Mutations in an antibody Fv designed against a Caudoviricetes glutaredoxin

A helical leucine, touched by both chains of the starting antibody Fv, marked the site on the target, a glutaredoxin from Caudoviricetes. All structures were modeled, so every binding effect here is a prediction, not a measurement.

Target sequence: MNFTVYSKDGCPYCTQVKRVLDLCNFKYQEYKLDEHFDRFAFYEEFGGNATFPQILLNNKKLGGCTDTVKYLKEHNLLDGSRRHTS

Starting design: VH: QVQLVESGGGVVRPGRSLRLSCAASGFTFSKHDMNWVRQAPGKGLEWVAYISSDGSDKYYRDSVKGRFTISRDDSKNTLYLQMNSLRTEDTAVYYCARSGPLRRHSSNPDPRTAVWGLGTTVTVSS VL: DIVMTQSPLSLSVTPGEPASISCRSSQSVLLGDAFDWLDWYLQKPGHSPQLLIYLASKRASGVPDRFSGSGSGTEYTLKISRVEAEDVGVYYCMQNFVGPWTFGQGTKLEIK

Computed backbone of the complex, before any changes:
Amino acid sequence: MNFTVYSKDGCPYCTQVKRVLDLCNFKYQEYKLDEHFDRFAFYEEFGGNATFPQILLNNKKLGGCTDTVKYLKEHNLLDGSRRHTS
Amino acid sequence: QVQLVESGGGVVRPGRSLRLSCAASGFTFSKHDMNWVRQAPGKGLEWVAYISSDGSDKYYRDSVKGRFTISRDDSKNTLYLQMNSLRTEDTAVYYCARSGPLRRHSSNPDPRTAVWGLGTTVTVSS
Amino acid sequence: DIVMTQSPLSLSVTPGEPASISCRSSQSVLLGDAFDWLDWYLQKPGHSPQLLIYLASKRASGVPDRFSGSGSGTEYTLKISRVEAEDVGVYYCMQNFVGPWTFGQGTKLEIK
């Protein structure tokens, strides 16, 4: 399972979703605004009304932080005790 | 063992500056978010500033925003708080506090276990 | 800012009796119907604060099971099933849902 987080500096929900993924023992790749992509590319990919963060699981767009947490809950993925963290 | 040791406190007049340091040991400093929390004499706890593990996110309470700067130097395992334009209401014990990534494996420290230093005292008086 | 309100602000408890402390937040600190970003701290006299409970209900390492946390959303409770002399101090709730992180006013617990 490969999570991707599109984030920016000064983004509280970006911090929270990363904390949630760590809590659940998931690895993720982070891409940051103005380091790896610009605002034009972000809005082209996620829509002009999109907010930060945006999270993908493999190729599936999960949405923002709240959407990602709800997805993890719905799929019984909140319990990370059965996952390897190495 | 996990330790946080604050230094740099003192007695200063209003309008002056101080730089607080927090030396960390016993854990991988670069993997943890860090905080400054203060406590005025006889008062409750008050969060002051936050910095993320990679240094990209910084947050301040409104009353210190523009006057205080939180920073970290991961090569020295040290957290800093630069306090400019000090006011009498900034008088407090300042604590360095760890937060950061959470690990649930049995042999690893629980990253949600908050660790606080012993504090360093800042007195701002005219 | 999320305002955290504790009650009572002070309580005296006979040793061996239970104690209960409330914390109310001005807005929900529940993320995604799954995570209550609410911690409880104890500051013993002359010491720095120590974590008791995280995520509203999970005991930190080394915390006795007489401490328990409950609640969700905007209302949270810390309970001590049988108060001991070592439990004296000031209890704080804190939200770490969104910045700025905020504490309640504190609840001073004393032994009768």
């Amino acid at each position: 399972m490969n999570f991707t987080v599109y984030s920016k500096d000064g983004c509280p929900y970006c911090t929270q979703v990363k904390r949630v993924l760590d809590l659940c023992n998931f690895k993720y790749q982070e891409y940051k605004l103005d380091e790896h992509f610009d605002r034009f590319a972000f809005y082209e990919e996620f829509g002009g009304n999109a907010t930060f963060p945006q999270i993908l699981l493999n190729n599936k767009k999960l949405g923002g932080c709240t959407d990602t947490v709800k997805y993890l809950k719905e799929h019984n993925l909140l319990d990370g005790s059965r996952r390897h963290t190495s | 063992q996990v330790q946080l040791v604050e230094s740099g406190g003192g007695v200063v007049r209003p309008g002056r500056s101080l730089r607080l340091s927090c030396a960390a040991s016993g854990f991988t400093f670069s993997k943890h978010d860090m905080n400054w929390v203060r406590q005025a004499p006889g008062k409750g706890l008050e969060w002051v500033a936050y910095i993320s593990s990679d240094g990209s996110d910084k947050y301040y309470r409104d009353s210190v925003k523009g006057r205080f700067t939180i920073s970290r130097d991961d090569s020295k395992n040290t957290l800093y708080l630069q306090m400019n334009s000090l006011r009498t209401e900034d008088t407090a014990v300042y604590y360095c506090a760890r937060s950061g990534p959470l690990r649930r494996h049995s042999s690893n420290p629980d990253p949600r276990t908050a660790v606080w230093g012993l504090g360093t005292t800042v007195t701002v008086s005219s | 800012d999320i305002v955290m309100t504790q009650s009572p602000l002070s309580l005296s408890v006979t040793p061996g009796e239970p104690a209960s402390i409330s914390c109310r937040s001005s807005q929900s600190v529940l993320l995604g119907d799954a995570f209550d970003w609410l911690d409880w701290y104890l500051q013993k006299p002359g010491h720095s604060p120590q974590l008791l409970i995280y995520l509203a209900s999970k005991r930190a390492s080394g915390v006795p099971d007489r401490f328990s946390g409950s609640g969700s959303g905007t209302e949270y409770t810390l309970k001590i099933s049988r108060v001991e002399a070592e439990d004296v101090g000031v209890y704080y709730c804190m939200q770490n849902f969104v910045g700025p992180w905020t504490f309640g006013q504190g609840t001073k617990l004393e032994i009768k």

Numbering is sequential along each chain, and residues without a heavy-chain or light-chain label belong to the target. Each candidate was made from and compared with the running best, initially the starting design.

Heavy-chain P101H, in CDR-H3, had a neutral predicted effect. The proline had grazed target Asp22, whereas histidine rested against Leu23 to no evident advantage.

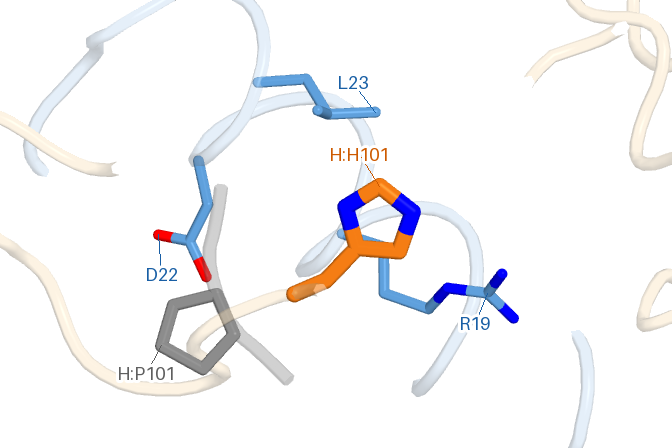
Heavy-chain P101H, with the old side chain gray, the new one orange and target Arg19, Asp22 and Leu23 blue. These views use one predicted model apiece and draw its polar contacts as dashes; a bond that most other predictions lack is treated as absent in the text.

For heavy-chain P101N with light-chain F35V, the predicted effect was negative. The CDR-L1 phenylalanine had covered a hydrophobic patch formed by Val20, Leu23, Val69 and Leu78. Valine was plausibly too small to do so, but the candidate could not be placed reliably, and neither mutation was isolated.

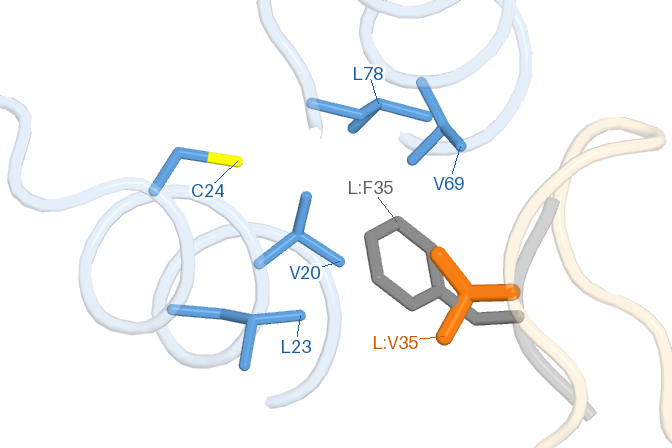
Light-chain F35V beside target Val20, Leu23, Val69 and Leu78.

Heavy-chain S107D made no appreciable predicted difference. Neither side chain at this CDR-H3 position held a steady contact, although heavy-chain Asp57 gained a salt bridge to Lys32.

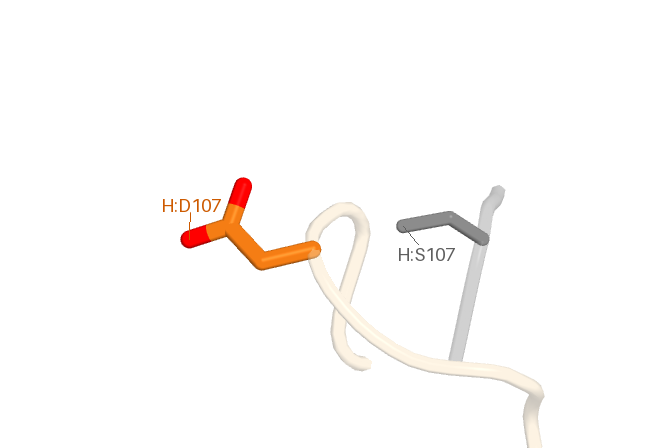
Heavy-chain S107D, with the old binder overlaid and no target residue nearby.

Together, heavy-chain D54Y, D57E and L102I were predicted to be neutral. In CDR-H2, tyrosine traded a salt bridge with Lys32 for a hydrogen bond to Glu30, while glutamate kept the bonds to Thr15 and the Gly10 backbone and added one to the Cys11 backbone. Isoleucine, in CDR-H3, gave up Leu23. Gains and losses may have canceled.

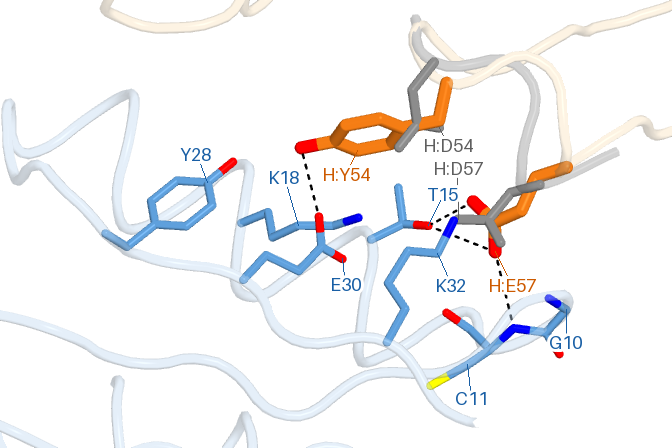
Heavy-chain D57E and D54Y near target Gly10, Cys11, Thr15, Glu30 and Lys32.

The candidate carrying heavy-chain R112K and light-chain N96S and F97L left the prediction about level. Both CDR-L3 positions still bonded to Gln16 through their backbones, an interaction that needs no particular side chain. Leucine lost the packing against Tyr13, and the heavy-chain position had no steady contact before or after.

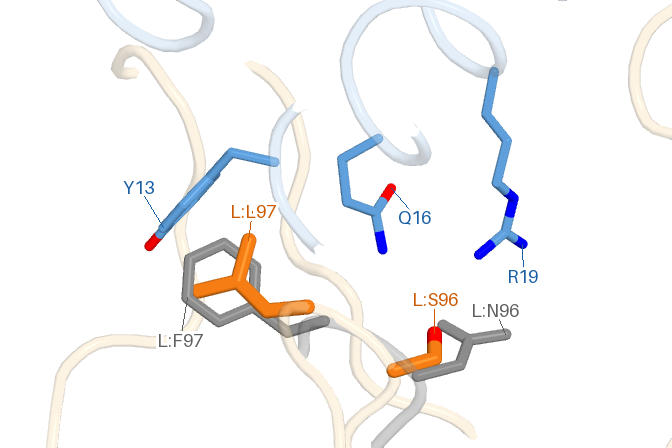
Light-chain F97L and N96S with target Tyr13, Gln16 and Arg19.

Light-chain F97H had a positive predicted effect and became the running best. Histidine kept the backbone bond to Gln16 and let go of Tyr13. Leucine had done likewise, so these contacts did not explain the gain, though a polar ring may better suit a neighboring glutamine.

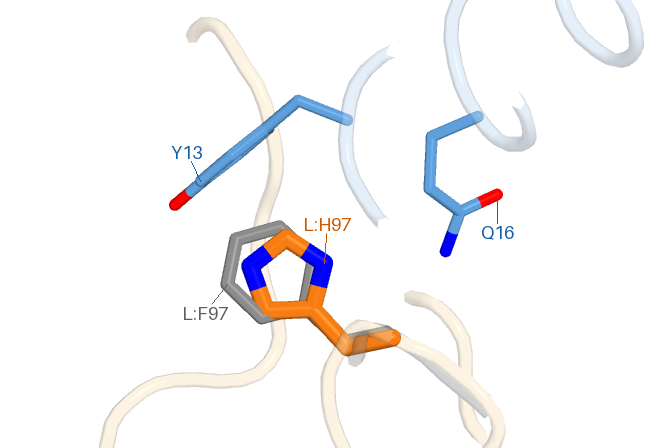
Light-chain F97H beside target Tyr13 and Gln16.

With heavy-chain H105N, the predicted effect was neutral. A backbone hydrogen bond to Thr85 gave way to packing against that residue, suggesting that little depended on how CDR-H3 met the target's tail.

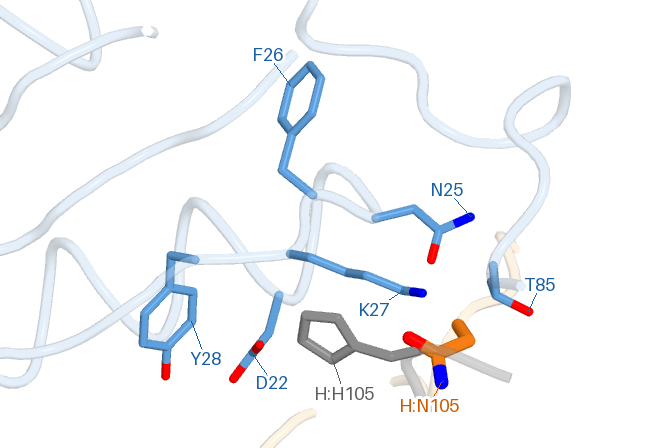
Heavy-chain H105N near target Asn25 and Thr85.

Combining heavy-chain L102E with light-chain L31W and W37S had a strongly negative predicted effect. The original side chains had packed against Asp22 and Leu23, against Cys65 and Val69, and against Gln16, Arg19 and Leu23, respectively. No dependable pose emerged. Added charge, added bulk or the missing aromatic ring could each have disrupted the fit to these helices.

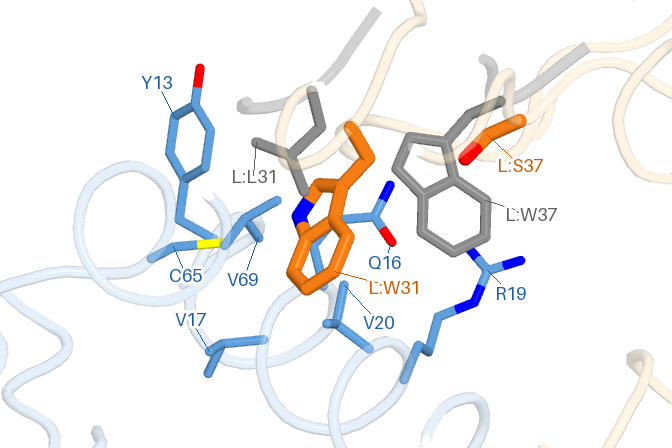
Light-chain L31W and W37S, overlaid on the earlier pose, near target Gln16, Arg19, Cys65 and Val69.

Heavy-chain D33E, S53R and S56R gave a positive predicted effect, and all three were carried forward. The longer glutamate in CDR-H1 formed a salt bridge with Arg19, where aspartate had made no steady contact. Heavy-chain Arg53, replacing an unengaged serine, paired with Asp22 and hydrogen-bonded to Tyr28. Heavy-chain Arg56 exchanged a hydrogen bond to Lys32 for salt bridges to Asp9 and Glu35, despite lying near that lysine's like charge. Charge complementarity probably helped, but no single mutation could be credited.

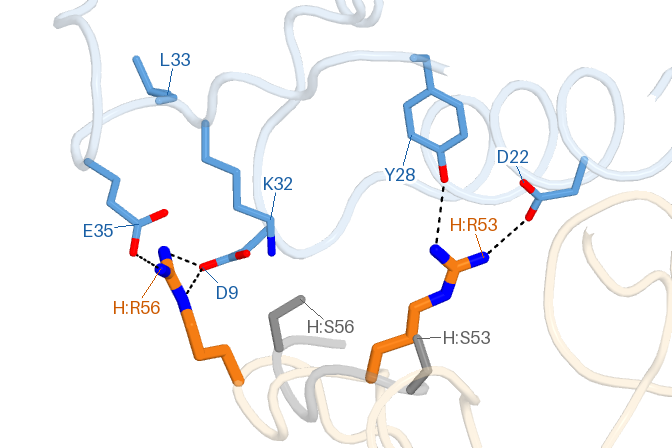
Heavy-chain S56R and S53R, with the old binder overlaid, near target Asp9, Asp22, Tyr28 and Glu35.

The predicted effect of heavy-chain R53Y was neutral. Tyrosine replaced the links to Asp22 and Tyr28 with a hydrogen bond to Glu30, implying that this salt bridge was replaceable.

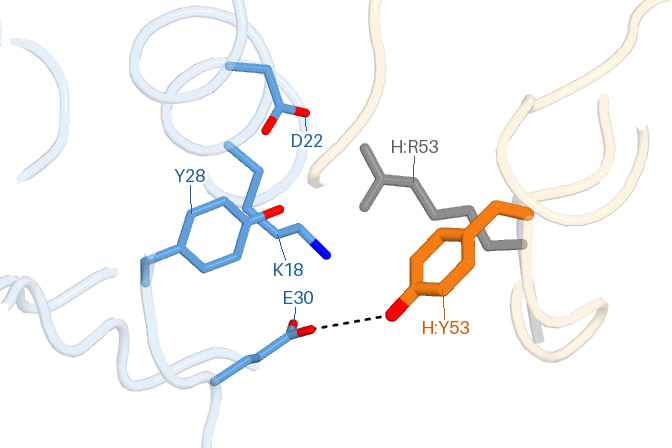
Heavy-chain R53Y among target Asp22, Tyr28 and Glu30.

Pairing heavy-chain R56N with light-chain F35V produced a negative predicted effect. Asparagine lost the salt bridges to Asp9 and Glu35, and valine only brushed Leu23 and Val69. Either loss could have mattered, although both candidates containing this valine fell behind.

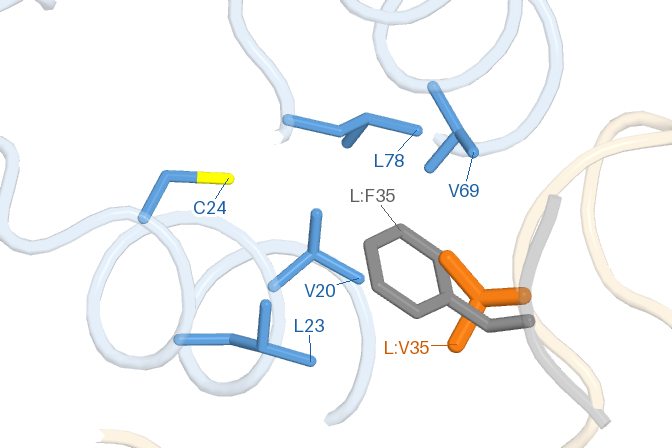
Light-chain F35V facing target Val20, Leu23, Cys24, Val69 and Leu78.

For heavy-chain D57H with light-chain D33W, the predicted effect was sharply negative. The heavy-chain aspartate had touched Asp9 and bonded to the Gly10 backbone, while the light-chain one had bonded through its own backbone to Lys73. Rings may have fitted poorly at either position, but the complex was too uncertain to show this.

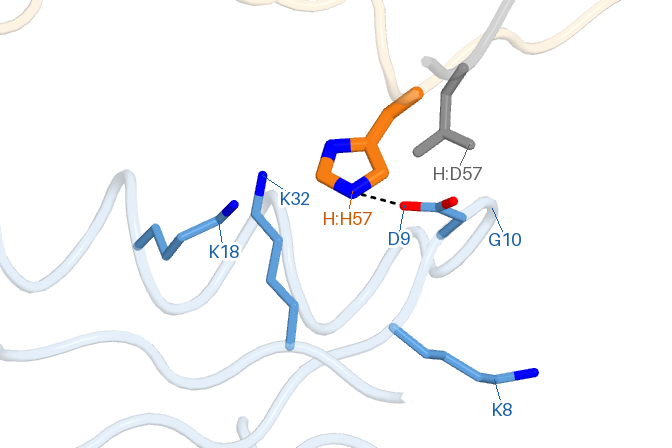
Heavy-chain D57H near target Asp9, Gly10, Lys18 and Lys32.

Heavy-chain D54L and P111D had a positive predicted effect and entered the running best. Neither new residue contacted the target steadily. Leucine sacrificed a salt bridge to Lys32 but removed a negative charge near Asp9, while heavy-chain Tyr50 gained packing against Thr15 and heavy-chain Arg56 paired with Glu30. The benefit may have come from reduced repulsion or a shifted fit.

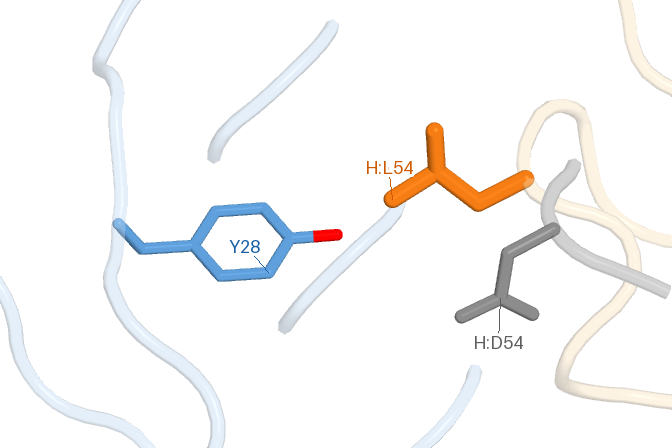
Heavy-chain D54L, with the old binder overlaid, near target Tyr28.

Heavy-chain D57S with H105Y yielded a large negative predicted effect. Aspartate had by then been engaging Thr15 and forming a salt bridge with Lys18, whereas serine offered only a hydrogen bond to the lysine. Tyrosine left Asp79 for Asn25, Gly80, Ser81 and Thr85. Losing the acid was a plausible cause, though tyrosine may have contributed despite its broader contact.

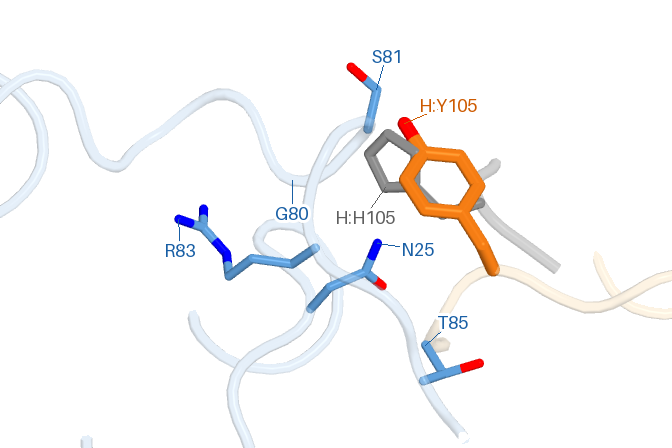
Heavy-chain H105Y, with the old binder overlaid, near target Asn25, Gly80, Ser81 and Thr85.

With light-chain W37F and G99F, the predicted effect was positive, and both were kept. The smaller CDR-L1 ring retained Leu23 and met Gln16 in place of Arg19 and Val20, while the new CDR-L3 ring merely skimmed Thr15. Heavy-chain Glu33 gained packing against Arg19, so a better fit around that arginine was possible, but the two mutations were not separated.

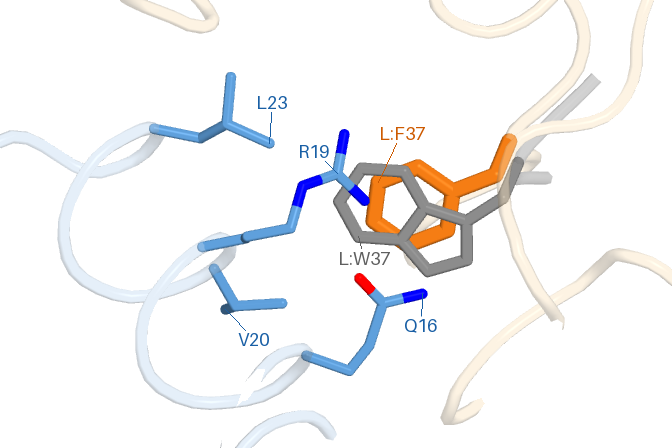
Light-chain W37F beside target Gln16, Arg19, Val20 and Leu23.

Heavy-chain R56K and Y59L with light-chain F35W had a strongly negative predicted effect. Lysine lost the salt bridge to Glu35. Leucine, lacking a hydroxyl, lost the hydrogen bonds to Thr15 and the Cys11 backbone, along with packing against Pro12. Tryptophan stayed on the hydrophobic patch but missed Leu23. Any of these losses could have contributed.

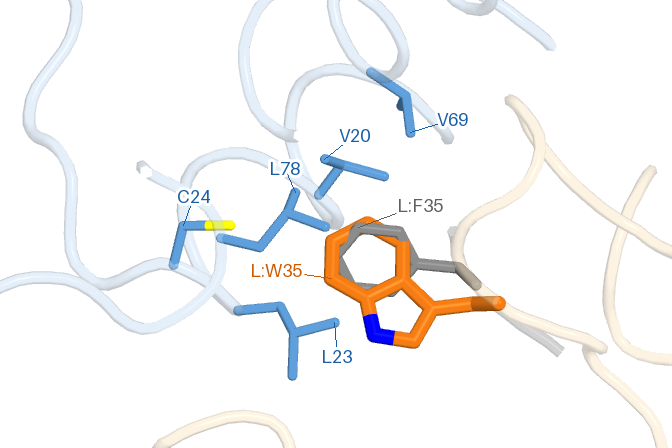
Light-chain F35W with target Val20, Leu23, Cys24, Val69 and Leu78.

The overall best carried heavy-chain D33E, S53R, D54L, S56R and P111D and light-chain W37F, F97H and G99F. Relative to the start, their combined predicted effect was strongly positive, and the interface was modeled with confidence.

Final design: VH: QVQLVESGGGVVRPGRSLRLSCAASGFTFSKHEMNWVRQAPGKGLEWVAYISRLGRDKYYRDSVKGRFTISRDDSKNTLYLQMNSLRTEDTAVYYCARSGPLRRHSSNPDDRTAVWGLGTTVTVSS VL: DIVMTQSPLSLSVTPGEPASISCRSSQSVLLGDAFDFLDWYLQKPGHSPQLLIYLASKRASGVPDRFSGSGSGTEYTLKISRVEAEDVGVYYCMQNHVFPWTFGQGTKLEIK

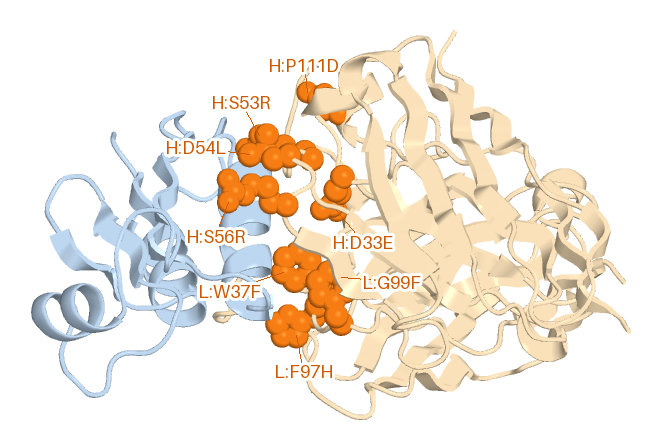
The final complex, with the target pale blue, the binder pale orange and mutated side chains as orange spheres.

The predictions favored a hydrophobic center bordered by complementary charges. Light-chain Phe35 covered Val20, Leu23, Cys24, Val69 and Leu78, flanked by light-chain Leu31 and Phe37, while polar light-chain His97 met Gln16. Around them, the best design placed acids at heavy-chain positions 33 and 57 for Arg19 and Lys18, an arginine at heavy-chain 56 for Glu35, and a hydrogen-bonding tyrosine at heavy-chain 59 for Cys11 and Thr15. Heavy-chain position 53 accepted arginine or tyrosine.

The predictions disfavored candidates that shrank or enlarged light-chain Phe35, removed the acid at heavy-chain 57, replaced heavy-chain Arg56 or Tyr59, or drastically altered the other hydrophobic side chains facing the helices. Each of these cautions rested on mutations made in combination.